# Fitting an antibody Fv to a terminase small subunit

The target was a terminase small subunit, or possibly one domain of it, from an unclassified Schitoviridae phage. The site was a helical surface with a hydrophobic patch flanked by acidic and basic side chains.

Target sequence: MSEVITEPTRIEQMERSLENAKQAALDLQAFERLMANRDFRDIVLNKFMVTECARYAQQSGNVMLTEQQRADALCMAQAAGHLKSFLHVYSTQLATKAGSVEGLETDLEQMRQEESEEQEG

Starting Fv: VH: QVQLVQSGAEVKKPGASVKVSCKASGYTLTNLFVHWVRQAPGQRLEWMGWISPYSRSIRYSQKFQDRVTITRDTSTTTAYMELSSLRSEDTAVYYCALIRQFFFFPQISIWGQGTMVTVSS VL: DIVMTQSPDSLAVSLGERATINCKSSQSLSDSDGVYTLLAWYQQKPGQPPNLLIYWVSTRASGVPDRFSGSGSGTDFTLTISSLQAEDVAVYYCHQYDYDPHTFGGGTKVEIK

Predicted complex (target, then binder):
Amino acid sequence: MSEVITEPTRIEQMERSLENAKQAALDLQAFERLMANRDFRDIVLNKFMVTECARYAQQSGNVMLTEQQRADALCMAQAAGHLKSFLHVYSTQLATKAGSVEGLETDLEQMRQEESEEQEG
Amino acid sequence: QVQLVQSGAEVKKPGASVKVSCKASGYTLTNLFVHWVRQAPGQRLEWMGWISPYSRSIRYSQKFQDRVTITRDTSTTTAYMELSSLRSEDTAVYYCALIRQFFFFPQISIWGQGTMVTVSS
Amino acid sequence: DIVMTQSPDSLAVSLGERATINCKSSQSLSDSDGVYTLLAWYQQKPGQPPNLLIYWVSTRASGVPDRFSGSGSGTDFTLTISSLQAEDVAVYYCHQYDYDPHTFGGGTKVEIK
């Protein structure tokens, strides 16, 4: 049993890539607004990632706690680092995709011109 | 290593406009915004605005909002600042700078060499 | 606008001695715990663009010597050069980059006595 697989044309593939790059630019604008939001900065980027991270790190070595409580504290401290890494990687990925918009627009315009010339000839 | 190279010095008459270019060379850092800052002779630095080179978000200082336009070239790593309706008090060195916008990352601040703009009758 | 007021306007210090530069903001920078207080210090030598020394009040930028340190909170901030060197002759600016418009202090010129 086989399914018919319809492959997109070169132009359709480029159009999809351009649409994805444009969406990445919009997502980057939303990300920049989130990073500028004061409640997010105060609660997540300051309180959780720095103040609470330090408190949890200290608790992970507290001999008065159970082994499970110390392990849970360590996980909470490490979550701050993981979130920071995610924010960095995500913003970098969005910027890279968004940066390709102008090049893709140029390439697409050239492909369409070439296809039109071939059809006339 | 990222470097910023600005266009050369300009002499303008009152009422004219000036457009200063700022080209980044080297690899592109994704979370750096292009800021424009000026410094009149013997005076403090004065922030004019920034542009996000990938998302194209723009922010202007309210003082300059009516006269300044910050843009980027869609095909290059070049940003522009245009100041219109020039007056003698606009005589200053105009700097572009790449500054990390997201405050929870270690700060980077990379400045162009500056562009002297002299406004005289 | 947040006004950044520096003192003194100029300062003459003997080589190897401590230089202290003060900066006061017209309103408190950063709200709560102040861990990310967006206050920076820049050094500017004649004919050169500014060079970042300190951000987050007290964190030295890459390549900045140990003799530079920053401190402060709320509205009062200080840049200290623990042992002044000849190459430290410059104008120093404090800078807040939290509120629009970002604003700079009036500068403090540091000279060798």

All structures and outcomes here came from computational prediction, and none from an assay. Binder residues are marked HC or LC for heavy or light chain, and unmarked residues belong to the target. Numbering runs sequentially along each chain. Each design was built on, and compared with, the best one so far, called the reference.

## The charged flanks and their neighbours

The first design combined HC Y54G, HC F103I and LC D98N. Relative to the start, predicted affinity fell sharply. HC Tyr54 had rested on Ala95 and Gly99, HC Phe103 had covered Arg41 and Leu45, and LC Asp98 had formed salt bridges with Arg38 and Arg41. No reliable pose emerged, so lost packing and lost charge were both suspects.

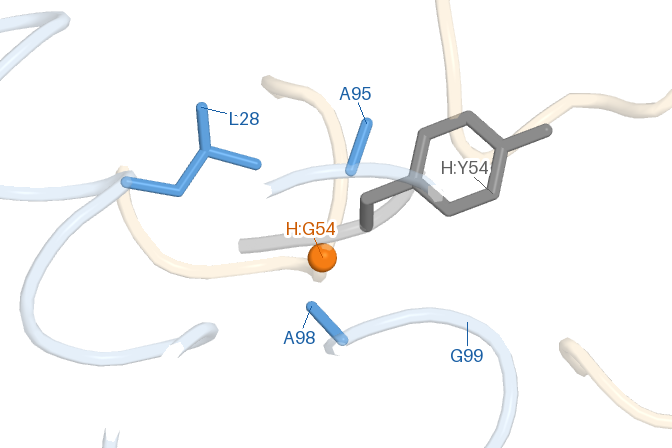
HC Y54G overlaid on the reference pose near Ala95 and Gly99, with the old side chain gray, the new one orange and target residues blue. In every panel, a dashed line is a polar contact in that particular model; some don't hold up in repeat predictions, and the text doesn't count them.

Once LC D98V and LC Y99R were introduced, the modelled interaction weakened greatly. Both original residues had contacted Arg38. The new contacts were uncertain, but removing an acid and adding a base beside two target arginines probably replaced attraction with repulsion.

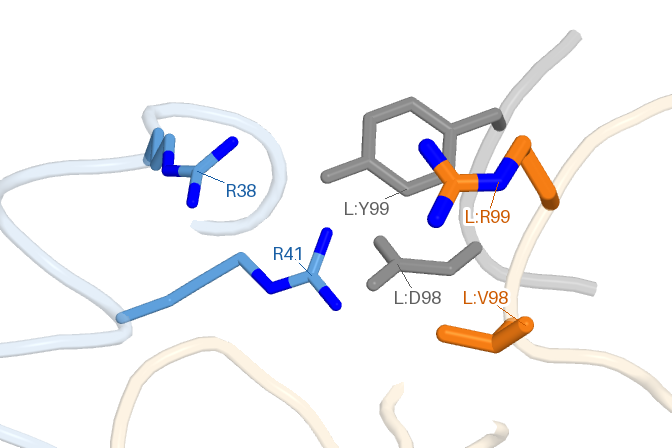
LC D98V and LC Y99R beside Arg38 and Arg41.

Under HC T30A and LC Y99E, the predicted interface was about as strong as before. The new residues only grazed Ala95 and Arg38, respectively, where the old ones had packed, while LC Asp98 gained a backbone hydrogen bond to Arg41. Neither mutation was kept.

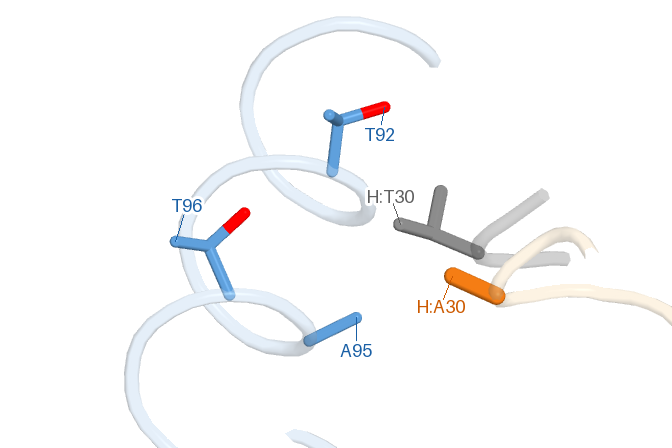
HC T30A with Thr92, Ala95 and Thr96.

Next came HC F103V with LC D33N, which raised predicted affinity and became the reference. HC Val103 kept the Arg41 contact but not Leu45. LC Asn33 lacked the aspartate's hydrogen bond to Thr51, and LC Tyr36 stopped packing against Asn46. These losses did not explain the gain.

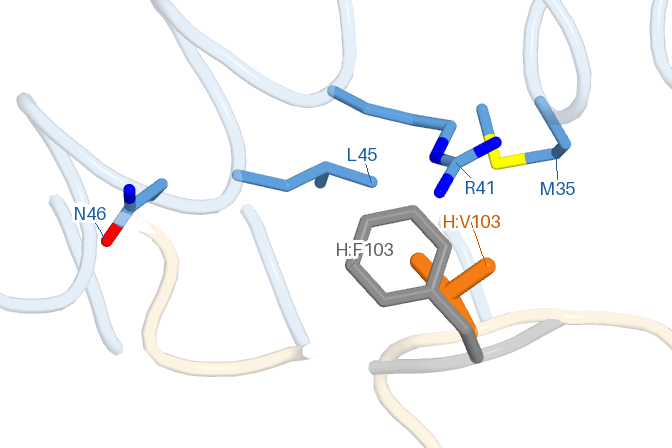
HC F103V among Met35, Arg41, Leu45 and Asn46.

## Around Glu32 and along CDR-L1

With HC F33W, HC S57I and LC Y99F in place, the computed interaction became much weaker. HC Phe33 had packed against Glu32, HC Ser57 had hydrogen-bonded to it, and LC Tyr99 had lain against Arg38. The Fv could not be placed confidently, though isoleucine's lack of a hydroxyl and tryptophan's bulk may have disturbed the surroundings of Glu32.

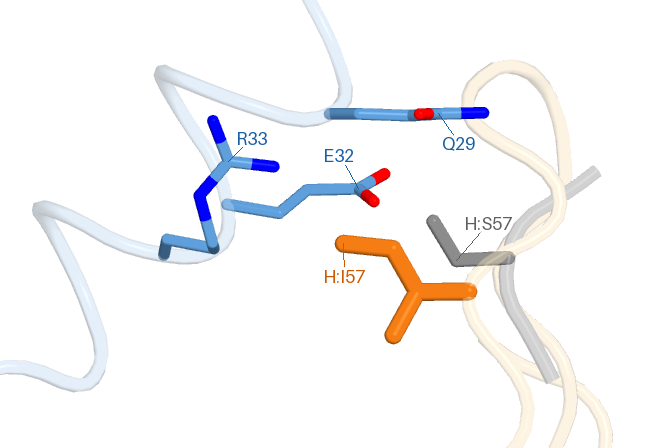
HC S57I overlaid on the reference pose near Gln29, Glu32 and Arg33.

Under HC F105Y, LC N33D and LC G34S, the interface was predicted to be far weaker. HC Phe105 had leaned on His88, while both light-chain residues had only brushed Asn46. Without a dependable new pose, the cause remained open.

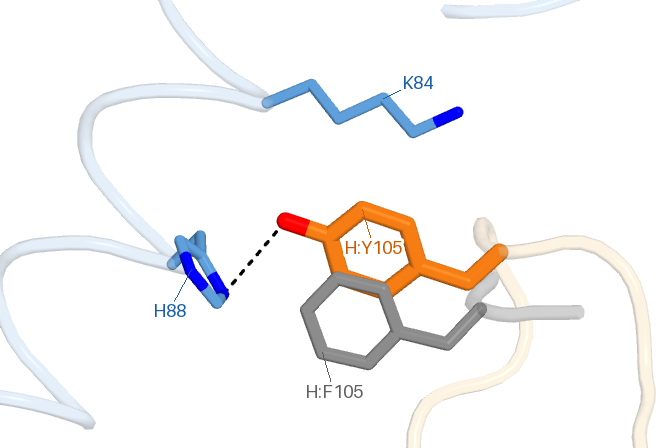
HC F105Y beside Lys84 and His88.

The pairing of HC F33Y with HC S52G left predicted affinity roughly level, and the reference stayed. HC Gly52 gave up the serine's hydrogen bond to Glu32, but HC Tyr33 supplied one, suggesting that one donor could stand in for another around this carboxylate.

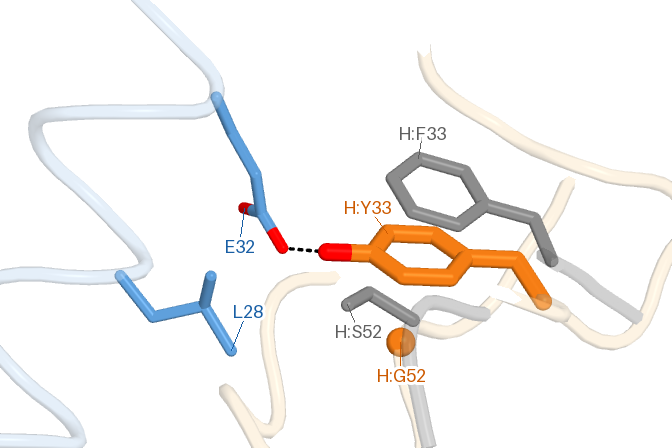
HC F33Y and HC S52G with Leu28 and Glu32.

Once HC Y54D, HC S55M and LC S30D went in, predicted binding weakened severely, leaving no trustworthy pose. LC Ser30 had made no steady contact, so the heavy chain seemed the likelier cause. Aspartate removed the ring covering Ala95 and Gly99, and methionine displaced a small residue that had fitted against Leu28 and Gln29 and hydrogen-bonded to Glu32.

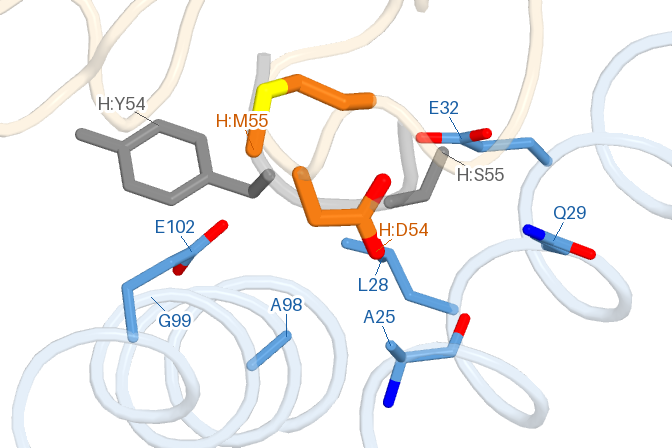
HC Y54D and HC S55M overlaid on the reference pose near Leu28, Gln29, Glu32 and Gly99.

Under LC Y36W and LC D98Q, the modelled interface became far weaker and its geometry uncertain. LC Tyr36 had sat on Leu45 and Val50, where tryptophan may have been too large. Neutral glutamine also could not reproduce the salt bridges from LC Asp98 to Arg38 and Arg41.

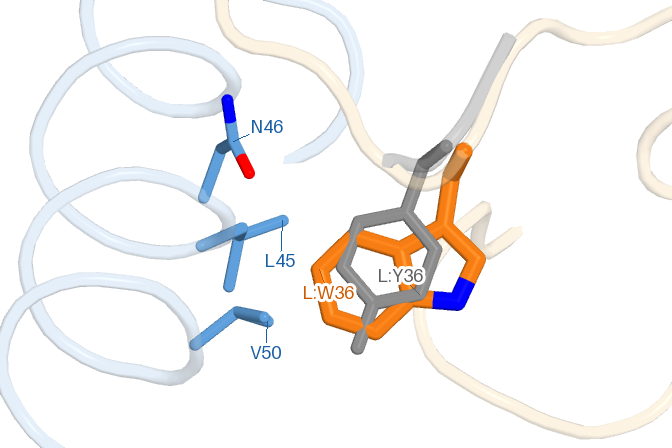
LC Y36W with Leu45, Asn46 and Val50.

## The hydrophobic patch and the Glu102 edge

Another design carried HC S52N, HC F102Y and LC N33D. Predicted affinity rose, making it the reference. HC Asn52 preserved the hydrogen bond to Glu32 and added packing against it, while HC Tyr102 retained the ring's contacts with Phe31, Glu32 and Met35. The restored LC Asp33 merely skimmed Asn46. A snugger fit around Glu32 plausibly helped, but no mutation was tested alone.

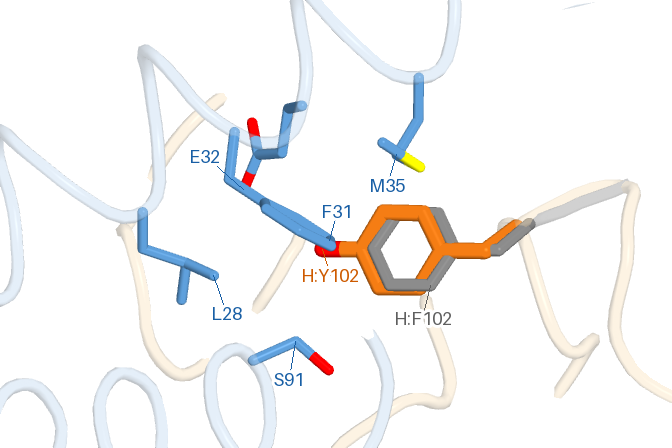
HC F102Y among Phe31, Glu32 and Met35.

After HC T30G, HC S57T and LC Y36K were introduced, the computed interaction weakened drastically. The original residues had contacted Ala95, Glu32 and Leu45, respectively. No convincing pose remained, although a charged lysine seemed a poor substitute for a ring against leucine.

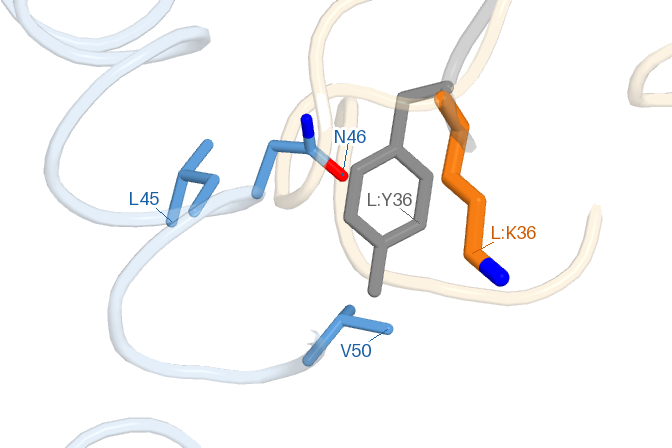
LC Y36K overlaid on the reference pose near Leu45, Asn46 and Val50.

With HC R56F, HC F104W and LC Y36S, the predicted interface became much weaker and could not be resolved reliably. HC Arg56 had paired with Glu102, HC Phe104 had nestled among Met35, Leu45, Lys84 and Leu87, and LC Tyr36 had covered Leu45. Lost charge, crowding or lost packing could each have contributed.

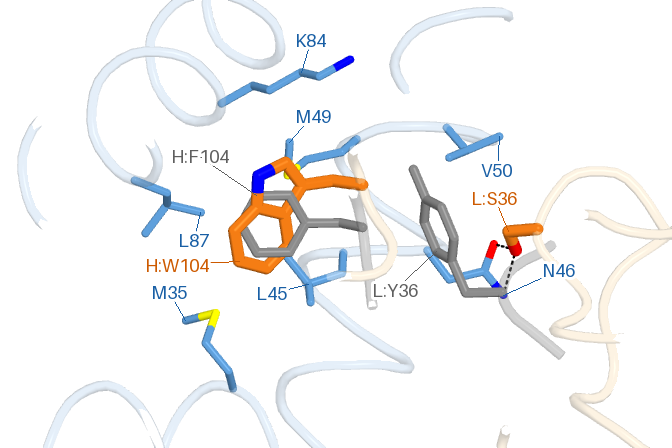
HC F104W and LC Y36S with Met35, Leu45, Val50, Lys84 and Leu87.

Then came HC N31H with HC R56G, which lowered predicted affinity steeply. HC His31 stayed peripheral, just reaching His88 and Thr92. HC Gly56 lost both the salt bridge to Glu102 and the hydrogen bond to the Ala98 backbone. HC Thr74 also came off Glu102, and HC Phe105 off Lys84. The missing arginine was the more plausible cause.

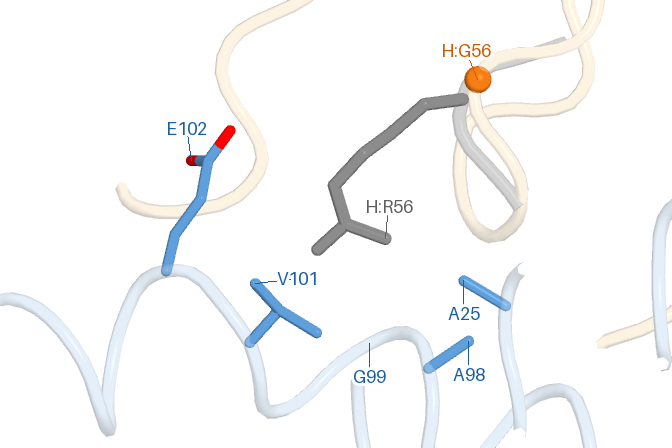
HC R56G near Ala98, Val101 and Glu102.

## CDR-H3 and the light-chain loops

Once HC F105L, LC G34S and LC Y99E were introduced, the modelled interaction strengthened, and this design became the reference. LC Glu99 formed a salt bridge with Arg38, whereas the tyrosine had by then lacked steady contact. HC Leu105 kept His88 but released Lys84, and LC Ser34 still only grazed Asn46. Nearby, HC Phe104 reached His88, and LC Tyr36 and LC Asp98 gained backbone hydrogen bonds to Asn46 and Arg41. The added charge probably suited this basic patch, but LC Y99E had brought no net gain earlier alongside HC T30A, so it could not take sole credit.

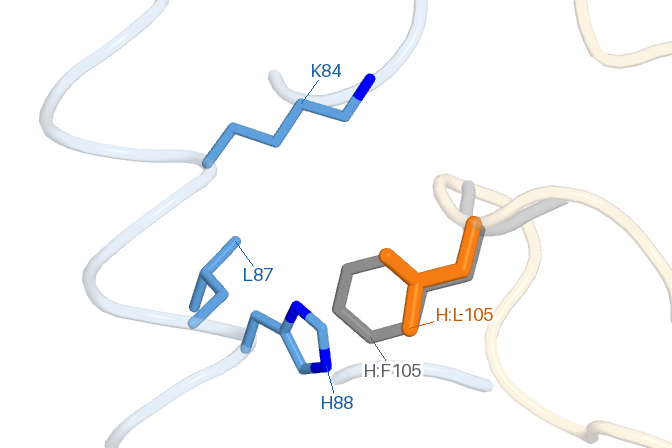
HC F105L beside Lys84, Leu87 and His88.

Under HC Y102R and LC S34G, the predicted interface became weaker. HC Arg102 held on to Phe31 but lost Met35, while LC Gly34 remained marginal. New contacts elsewhere, including HC Val103 with Leu45, did not compensate, perhaps because this hydrophobic patch suited a ring better than a charge.

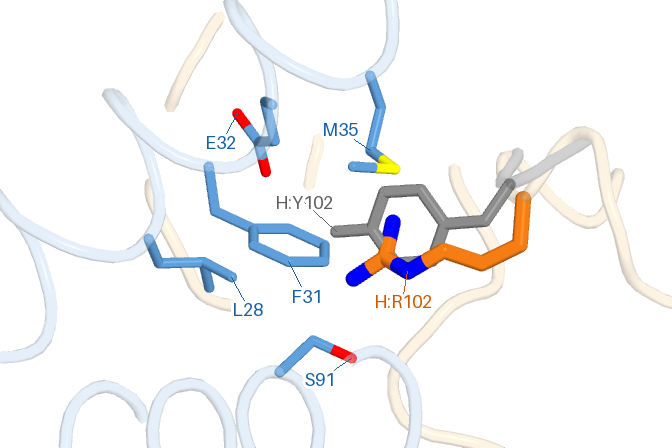
HC Y102R among Phe31, Glu32 and Met35.

## What the site favored

The best design carried HC S52N, F102Y, F103V and F105L, plus LC G34S and Y99E, with LC position 33 back at aspartate. It was predicted to bind far better than the start, with moderate confidence in the interface.

Final Fv: VH: QVQLVQSGAEVKKPGASVKVSCKASGYTLTNLFVHWVRQAPGQRLEWMGWINPYSRSIRYSQKFQDRVTITRDTSTTTAYMELSSLRSEDTAVYYCALIRQYVFLPQISIWGQGTMVTVSS VL: DIVMTQSPDSLAVSLGERATINCKSSQSLSDSDSVYTLLAWYQQKPGQPPNLLIYWVSTRASGVPDRFSGSGSGTDFTLTISSLQAEDVAVYYCHQYDEDPHTFGGGTKVEIK

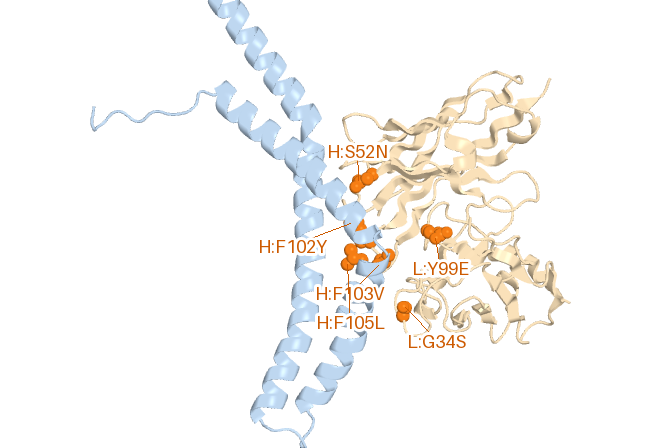
The final complex, with the target pale blue, the Fv pale orange and side chains that differ from the start as orange spheres.

The predictions favored a nonpolar center, with rings at HC 102 against Phe31 and Met35, at HC 104 among Met35, Leu45 and Leu87, and at LC 36 against Leu45 and Val50. Smaller aliphatic residues sufficed at HC 103 and 105. Around that center, they favored compact hydrogen-bond donors at HC 52, 55 and 57 for Glu32, arginine at HC 56 for Glu102, and acids at LC 98 and possibly 99 for the Arg38 and Arg41 patch.

Because mutations always came in groups, these preferences were inferences. The designs with poorer predictions argued against neutralizing LC Asp98, removing HC Arg56, stripping the ring from HC Tyr54, crowding Glu32 with hydrophobic side chains, or putting charges or tryptophan into the nonpolar center.